The starting design is a 64-residue minibinder of three helices, set against a B3 domain-containing protein from Quillaja saponaria. The structures and every change in binding described here are computed, and none has been checked by measurement.

Target sequence: MSTKIIIFKKKLSYADVKHKLHLPSRPQKKYLPQIAERCNYVDFDVQYGDEQNKHTFRLKLRYGISDPYKRAVISRGWRQVARDKGFREGDELIFYKVEGDCVNFKFEVLRKMMFFGQEIWGTCLGA

Starting binder sequence: HSRLERVIIMSIELLKKYDISLNKLEPTLEEVKGQSDKDAINVIEFVVEDLVEERIAELARENQ

The predicted pose of the binder on its target:
């Protein structure tokens, strides 16, 4: 049985949905795609949940304009997927990999829904 | 200055440094009206960084 290694979770912000995905300040860095010493970015493939197709994202390190700390951002490829899947502010993103799989990354986005007054979390599958 | 105001001021300084028209920031400032300061800061930073990166690449091509 495969174990999920959660690299980070976050609640999607307006900026995340409309522009680029900020990583939380303290992800499990050892499981992130690795950036070569003289580069500031890496491109990597990711699957949405159990879908077979792969998307290529860019993980980039940058300094904030008013903040001296480096921030990790996923930029290339993300905006199109967020639009196609219809992600919204407040959705919960889970970025993970499966133990024993050193190559493949996965993510899922869950939305809180009300069903007869009860909260449920459903996977976002499309607009 | 609030953090948002400081980011806007520093963004303008960055655009001037790289000879980028301030008009390229105006649509972003309009977009983020009504958003939280945190979201506005993040969007402004994304846009400004993209503008600067594009400008640096442009200058590099001009110099071969």
């Amino acid at each position: 049985m495969s174990t999920k290694i959660i690299i980070f979770k976050k609640k999607l912000s307006y900026a995340d949905v409309k522009h680029k995905l900020h990583l939380p300040s303290r992800p499990q860095k050892k499981y992130l795609p690795q950036i070569a010493e003289r580069c500031n970015y890496v491109d990597f493939d990711v699957q949405y949940g159990d879908e077979q197709n792969k998307h290529t994202f860019r993980l980039k390190l940058r300094y904030g304009i008013s903040d001296p700390y480096k921030r990790a951002v996923i930029s290339r490829g993300w905006r199109q997927v967020a639009r196609d899947k219809g992600f919204r502010e407040g959705d919960e993103l889970i970025f993970y990999k499966v133990e024993g799989d050193c190559v493949n990354f996965k993510f899922e986005v869950l939305r809180k829904m009300m069903f007869f007054g009860q909260e449920i979390w459903g996977t976002c599958l499309g607009a | 200055h609030s953090r948002l105001e400081r980011v806007i001021i520093m963004s303008i300084e960055l655009l001037k440094k790289y000879d980028i028209s301030l008009n390229k920031l105006e649509p972003t400032l309009e977009e983020v009206k009504g958003q939280s300061d945190k979201d506005a800061i993040n969007v402004i930073e994304f846009v400004v960084e993209d503008l600067v990166e594009e400008r640096i690449a442009e200058l590099a091509r001009e110099n071969q």

The binder lies on the target mainly by its third helix. Near the start of that helix, Asp39 hydrogen bonds to target Ser13 and the backbone of Tyr14 and Ala15, while Val43 rests against target Tyr14, Ala15 and His19. In the middle, Phe46 sits among target His19, Lys20, His22, Arg62 and Val73. Binder Glu45, Glu49, Asp50 and Glu53 form salt bridges across a basic patch made of target Lys20, Lys60, Arg62 and Arg71. The first helix reaches the target loop carrying Ile65 and Ser66, and the second helix and the loop after it meet target Tyr14. Each variant is compared with its parent, the best design up to that point.

The first variant combines E45L, F46P and E53K, all in the binder's third helix, and ranks far worse, with no reliable placement on the target. In the parent, Glu45 pairs with target Arg71 and Glu53 with target Lys60. Leucine removes one of those charges and lysine reverses the other, while proline gives up the packing of Phe46 and probably disturbs the helix. Any of these could be responsible.

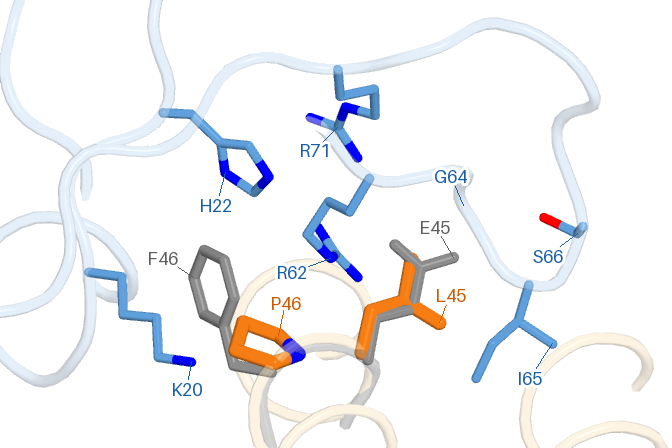
E45L and F46P laid onto the parent's pose near target Lys20, His22, Arg62, Ile65 and Arg71, with old side chains in gray, new ones in orange and target residues in blue. These views use one predicted model apiece and draw its polar contacts as dashes; the description keeps to bonds found in a majority of the models.

With Q35M, V43L and F46R, predicted binding is greatly reduced, and the model cannot settle on a complex. Binder Gln35 and Val43 both lie against target Tyr14 in the parent, and leucine may crowd the space that valine fills. Arginine at 46 would bring a positive charge between target Lys20 and Arg62, a likely source of repulsion, though the substitutions cannot be judged separately.

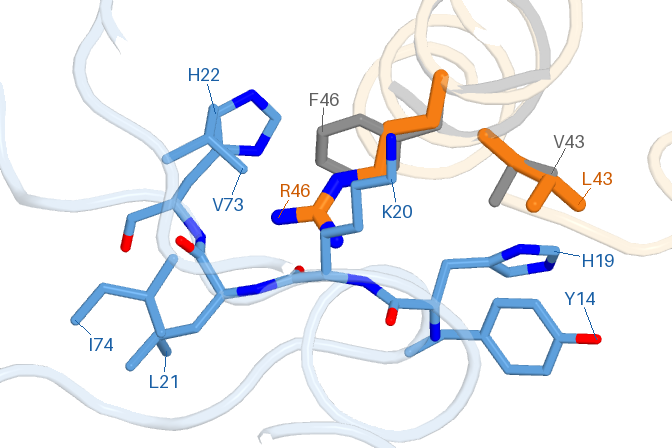
F46R and V43L laid onto the parent's pose, with target Tyr14, His19, Lys20, His22 and Val73.

E31D, Q35R and D50P together underperform badly in silico and leave the binding mode uncertain. A shorter acid at binder position 31 may not reach target Tyr14 and His19, to which the glutamate hydrogen bonds, and arginine alters the loop residue resting on Tyr14. Proline at 50 would remove the salt bridge to target Lys20 and could kink the main contact helix.

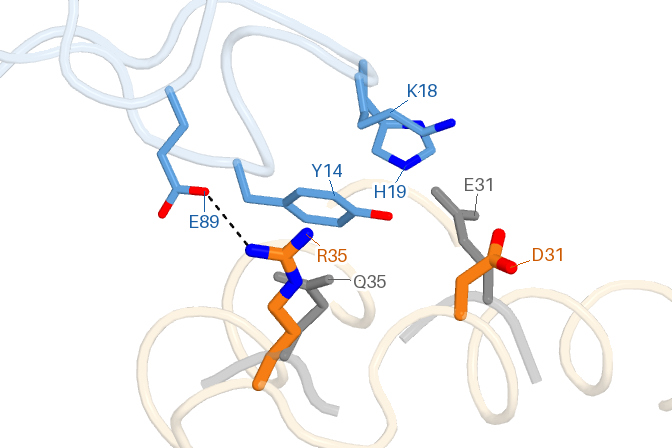
E31D and Q35R beside target Tyr14, Lys18, His19 and Glu89.

N42D, alone in the third helix, improves predicted binding and becomes the parent. The asparagine lies against target His22 and hydrogen bonds to Arg71. The aspartate keeps the His22 contact and also touches Ala15, but the hydrogen bond is gone in this model, so the contacts offer no clear explanation. Since the side chains are nearly the same size, I suspect the gain comes from adding negative charge near a basic surface.

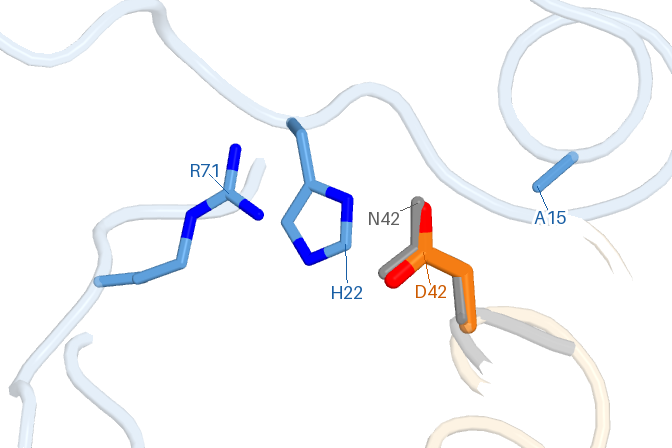
N42D with target Ala15, His22 and Arg71.

The pair V43F and E49R is far inferior by the score, and no dependable pose emerges. Phenylalanine may be too large for the space binder Val43 occupies against target Tyr14, Ala15 and His19. Arginine, meanwhile, replaces a glutamate that bridges target Lys60 and Arg62, presumably turning attraction into repulsion.

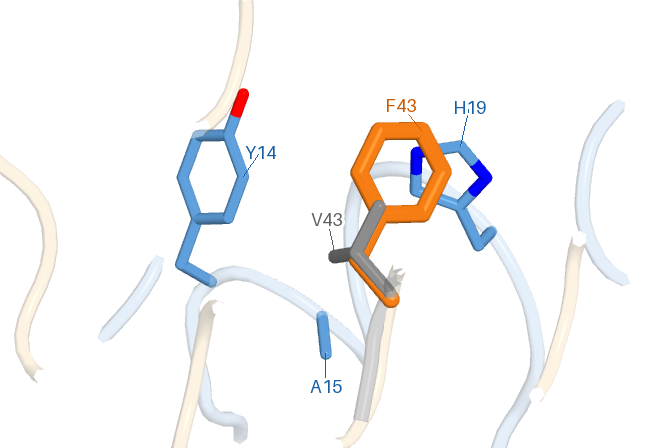
V43F laid onto the parent's pose against target Tyr14, Ala15 and His19.

E30I with E45D ranks better, and both are carried forward. Binder position 30, in the second helix, has no lasting contact with the target as either residue. At 45, aspartate keeps the glutamate's packing against target Gly64 and Ile65 and its hydrogen bond to the Ile65 backbone, and adds a salt bridge to Arg62. That new pairing is a plausible source of the gain, although isoleucine could contribute through the binder's own fold.

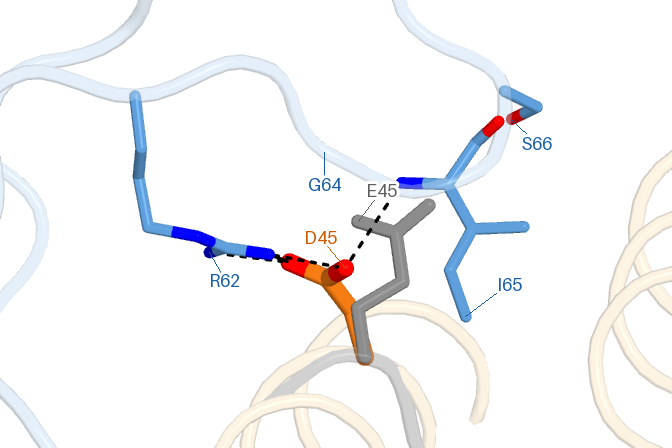
E45D with target Arg62, Gly64, Ile65 and Ser66.

Combining D42S, F46H and E49Y sharply reduces predicted binding, and the binder no longer docks convincingly. In the current parent, binder Asp42 hydrogen bonds to target His22 and pairs with Arg71, while Glu49 reaches target Lys20, Lys60 and Arg62. Serine and tyrosine cannot make those salt bridges, and histidine changes the ring at the centre of the interface. The loss of negative charge seems a likely part of the explanation.

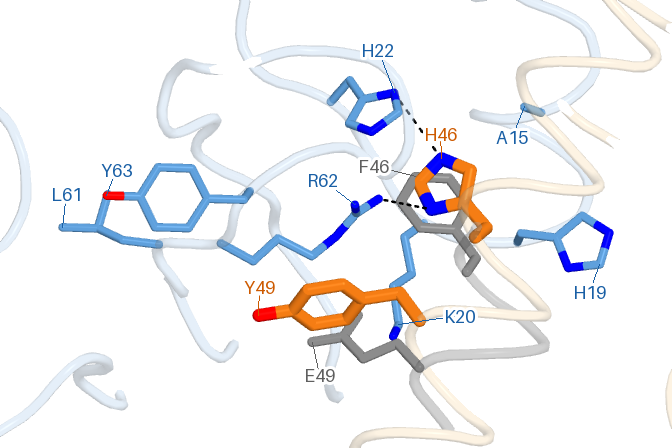
F46H and E49Y near target His19, Lys20, His22 and Arg62.

D39T on its own ranks worse. Threonine still leans on target Tyr14, but loses the aspartate's hydrogen bonds to Ser13 and the backbone of Tyr14 and Ala15. A carboxylate is well suited to accepting bonds from backbone amides at the start of a helix, which is probably its role here. Neither relief from the nearby negative charge of target Glu89 nor new packing elsewhere, binder Val7 on target Ile65 and Phe46 on target Ala15, appears to compensate.

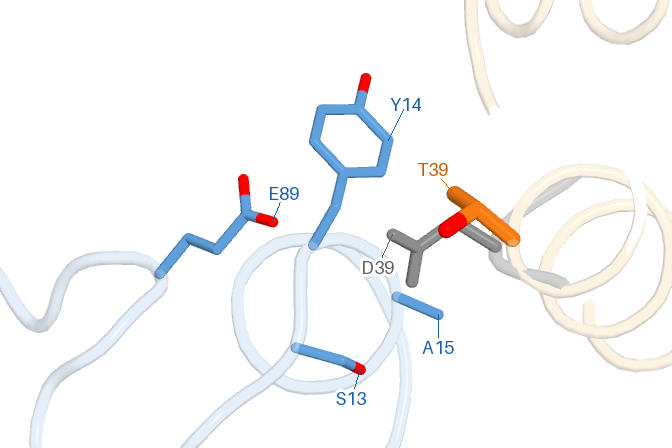
D39T with target Ser13, Tyr14, Ala15 and Glu89.

The variant carrying F46D, E53D and I56K outperforms its parent in silico and replaces it. Binder Asp46 gives up the ring's contact with target Val73 but stays against His19 and Lys20, hydrogen bonds to His22 and the Lys20 backbone, and forms a salt bridge with Arg62. Binder Asp53 keeps the pairing with target Lys60, and position 56 remains clear of the target. Nearby, binder Asp45 loses its Arg62 bridge and Ile65 packing and comes close to target Asp67, while binder Val7 gains contact with target Ile65 and Glu49 packs against target Lys60. The contacts suggest that this polar, basic site welcomes an acid at 46, but F46D is not tested alone.

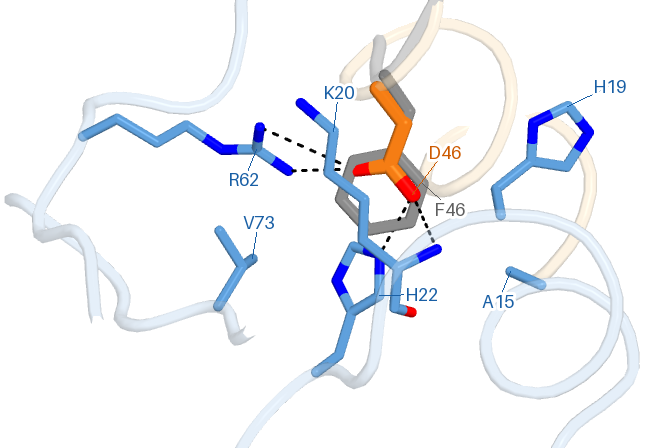
F46D among target His19, Lys20, His22, Arg62 and Val73.

I44F with D45E leaves predicted binding essentially unchanged, so the parent stays. Binder position 44 only grazes target Ile65 with either side chain. The longer acid at 45 regains packing on Ile65 and a salt bridge to target Arg71, but remains close to Asp67. The added contacts bring no net benefit, and either acid seems acceptable in this background.

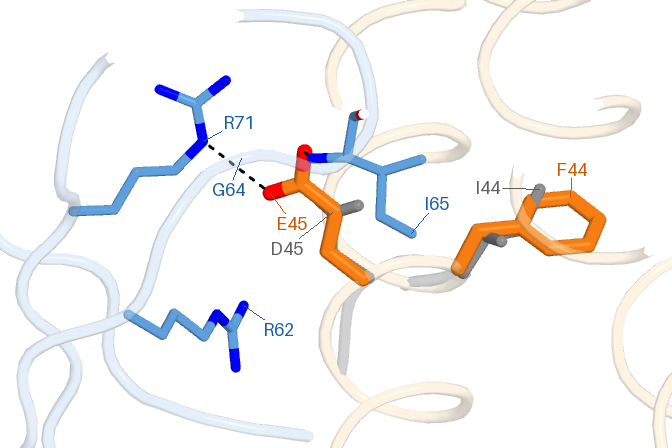
D45E and I44F with target Arg62, Gly64, Ile65 and Arg71.

R3H, M10Y and D42T together rank far worse. In the parent's first helix, Arg3 hydrogen bonds to target Ser66 and pairs with Asp67, and Met10 lies on Ile65 and Ser66. Neither replacement holds on to the target, and binder Val7 also leaves Ile65, so the first helix appears to let go of this loop. Threonine at 42 touches target Ala15 and His22 but cannot keep the Arg71 salt bridge, and binder Asp39 loses its bonds to target Ser13 and Tyr14. The damage is too widespread to assign to one substitution.

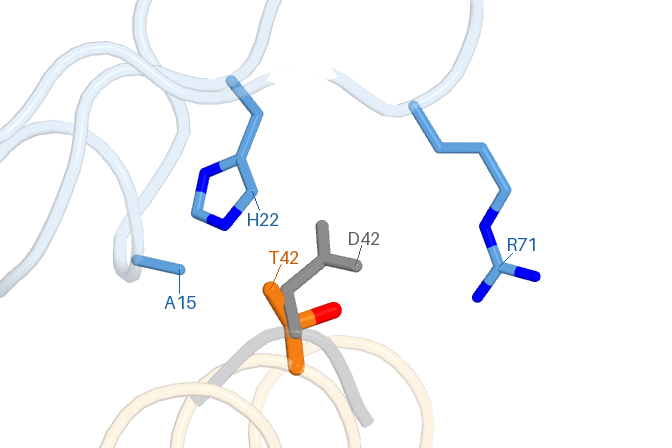
D42T with target Ala15, His22 and Arg71.

For D37P, I44L and L59K, the score is about level, and none is kept. Binder positions 37 and 59 make no sustained target contact before or after, and Leu44 brushes target Ile65 as lightly as isoleucine does. Binder Leu14 picks up a contact with Ile65, to no evident effect. This proline may be tolerated because it falls at the very start of the third helix, where proline fits comfortably.

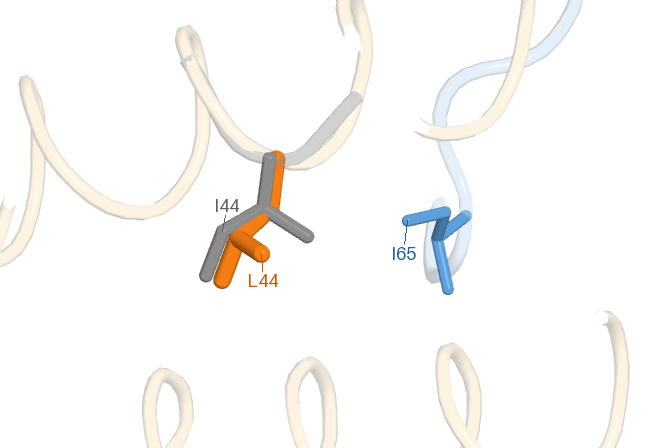
I44L beside target Ile65.

Predicted binding is heavily reduced by D46Y with D50A, and the binder's position becomes uncertain. Both remove acids facing the basic patch: Asp46 with its hydrogen bonds and bridge to target Arg62, and Asp50 with its bridge to target Lys20. Because phenylalanine occupies position 46 in earlier parents, a ring is not excluded there in itself, and the combined loss of charge is the more persuasive reading.

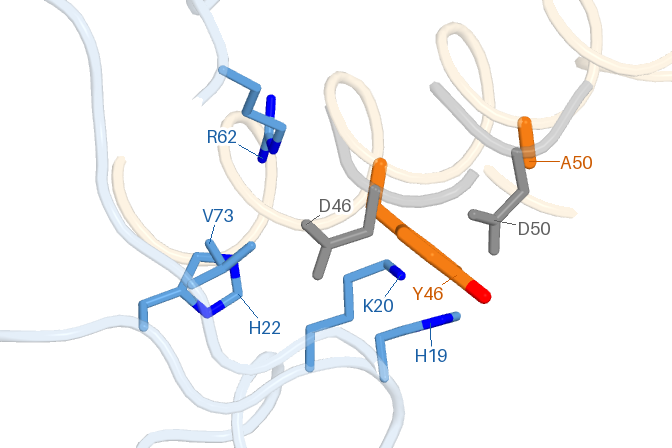
D46Y and D50A with target His19, Lys20, His22, Arg62 and Val73.

A variant with R3E, D39Q and E49R is also far inferior by the score, without a trustworthy model of the complex. Glutamate at binder position 3 would face the acidic target Asp67, and arginine at 49 would face target Lys20, Lys60 and Arg62. Glutamine at 39 is longer than aspartate and uncharged, so it may not reproduce the bonds to the target backbone. Each change threatens a different part of the interface.

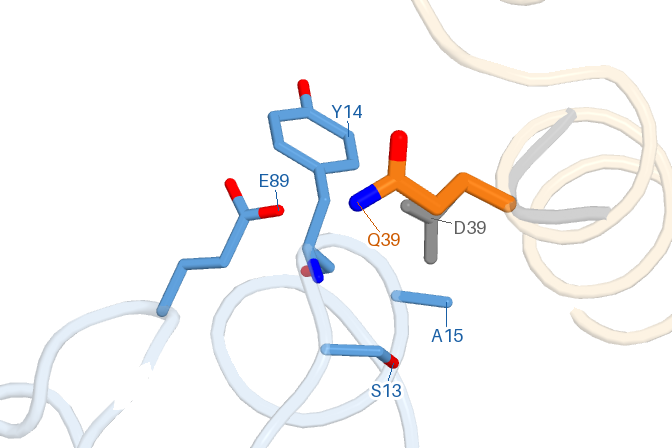
D39Q laid onto the parent's pose near target Ser13, Tyr14, Ala15 and Glu89.

R3Y, M10S and E31I underperform by a wide margin in silico. Binder Tyr3 and Ser10 both hydrogen bond to target Ser66, but the salt bridge to Asp67 and the methionine's packing on Ile65 are gone. Binder Ile31 scarcely reaches target Tyr14 and cannot make the glutamate's hydrogen bonds to Tyr14 and His19. The Ser66 contacts apparently do not make up for these losses on both flanks.

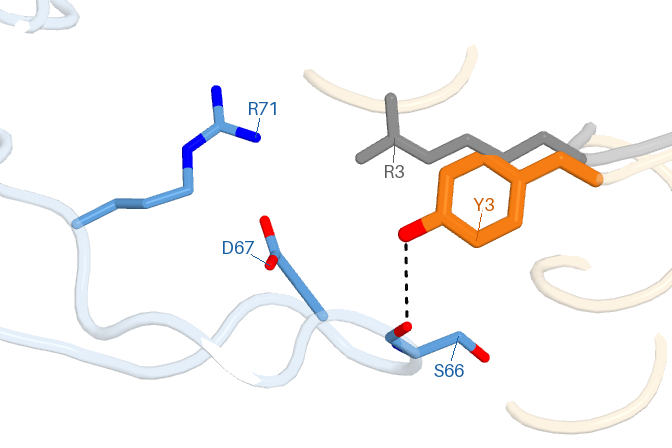
R3Y with target Ser66, Asp67 and Arg71.

S11T, in the binder's first helix, ranks about the same and is not adopted. The added methyl group turns a glancing contact with target Ile65 into proper packing, and binder Asp46 now packs against target His22. However, binder Asp39 loses its hydrogen bond to target Ser13, and these small changes may simply cancel.

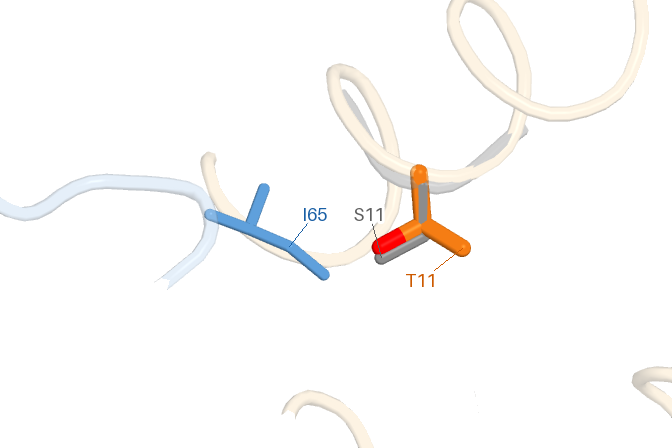
S11T beside target Ile65.

With Q35L, predicted binding is again effectively unchanged, and the parent is retained. Leucine in this binder loop rests on target Tyr14 as glutamine does, so the contact does not seem to require a polar group. Binder Asp46 gains packing on target His22, while Asp39 loses its bonds to target Ser13, Tyr14 and Ala15. That this carries no net cost cautions against explaining D39T by those hydrogen bonds alone.

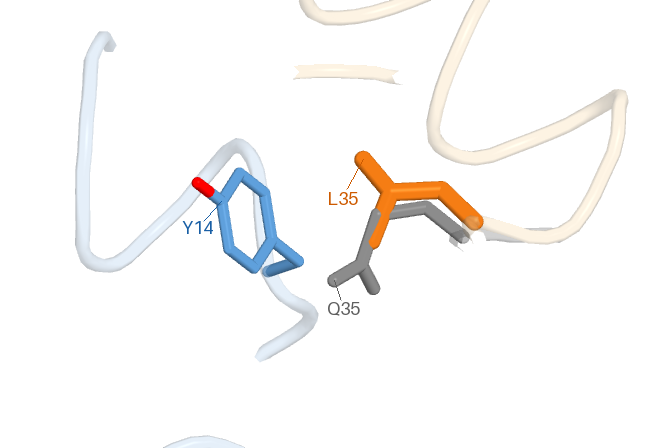
Q35L against target Tyr14.

E31I paired with D53W ranks far worse and yields no well-defined complex. Isoleucine removes the groups that hydrogen bond to target Tyr14 and His19, and tryptophan puts a bulky, neutral ring in place of the acid paired with target Lys60. Both variants containing E31I fare poorly, which points to the importance of binder Glu31, although each also carries other substitutions.

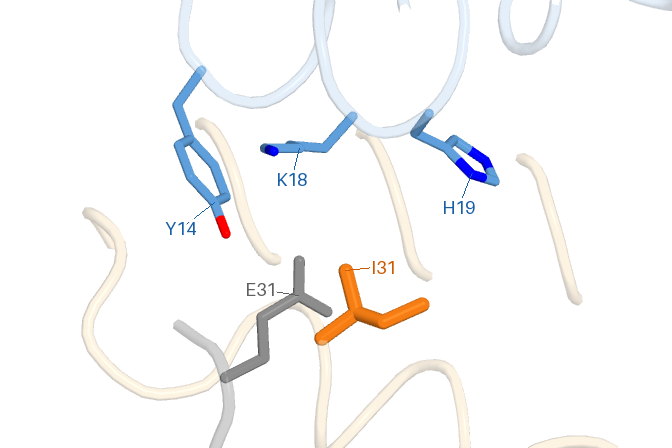
E31I with target Tyr14, Lys18 and His19.

The best design overall is the parent established by F46D, E53D and I56K, which also inherits N42D, E30I and E45D. It ranks far better than the starting design, and its interface is modelled with confidence.

Final binder sequence: HSRLERVIIMSIELLKKYDISLNKLEPTLIEVKGQSDKDAIDVIDDVVEDLVDERKAELARENQ

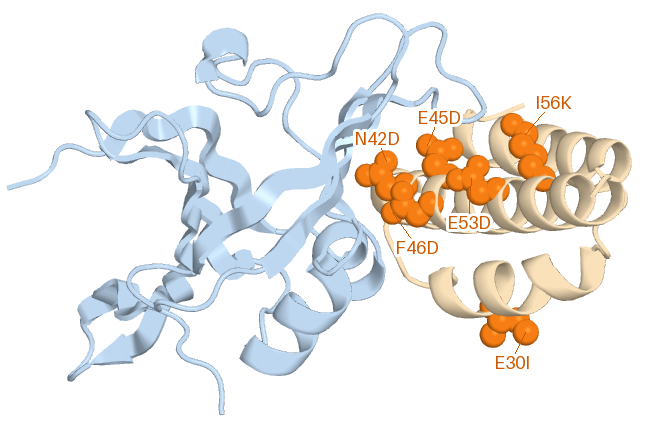
The whole final complex, with the target in pale blue, the binder in pale orange and the side chains that differ from the start as orange spheres.

For this target, the predictions favor an intact helix that presents an acidic face to Lys20, Lys60, Arg62 and Arg71. Binder positions 42, 46, 49, 50 and 53 supply the salt bridges, with aspartate at 42 supported by a substitution made alone. Aspartate at 46 suits the polar site around target His19 and His22, and either acid serves at 45, against the backbone of target Ile65.

On one flank, the models favor aspartate at binder position 39 beside target Ser13 to Ala15, a compact valine at 43, and glutamate at 31 for target Tyr14 and His19. On the other, they favor arginine at binder position 3 for target Ser66 and Asp67, with nonpolar Val7, Met10 and Val48 around target Ile65. Binder positions 11, 35, 37, 44 and 59 accept the changes tried in otherwise mild variants, without predicted gain. The things to avoid, judged mostly from combined substitutions, are removing or reversing the acids that face the basic patch, placing proline in the middle of the third helix, enlarging position 43, and stripping the first helix of its hold on the target's Ile65 loop.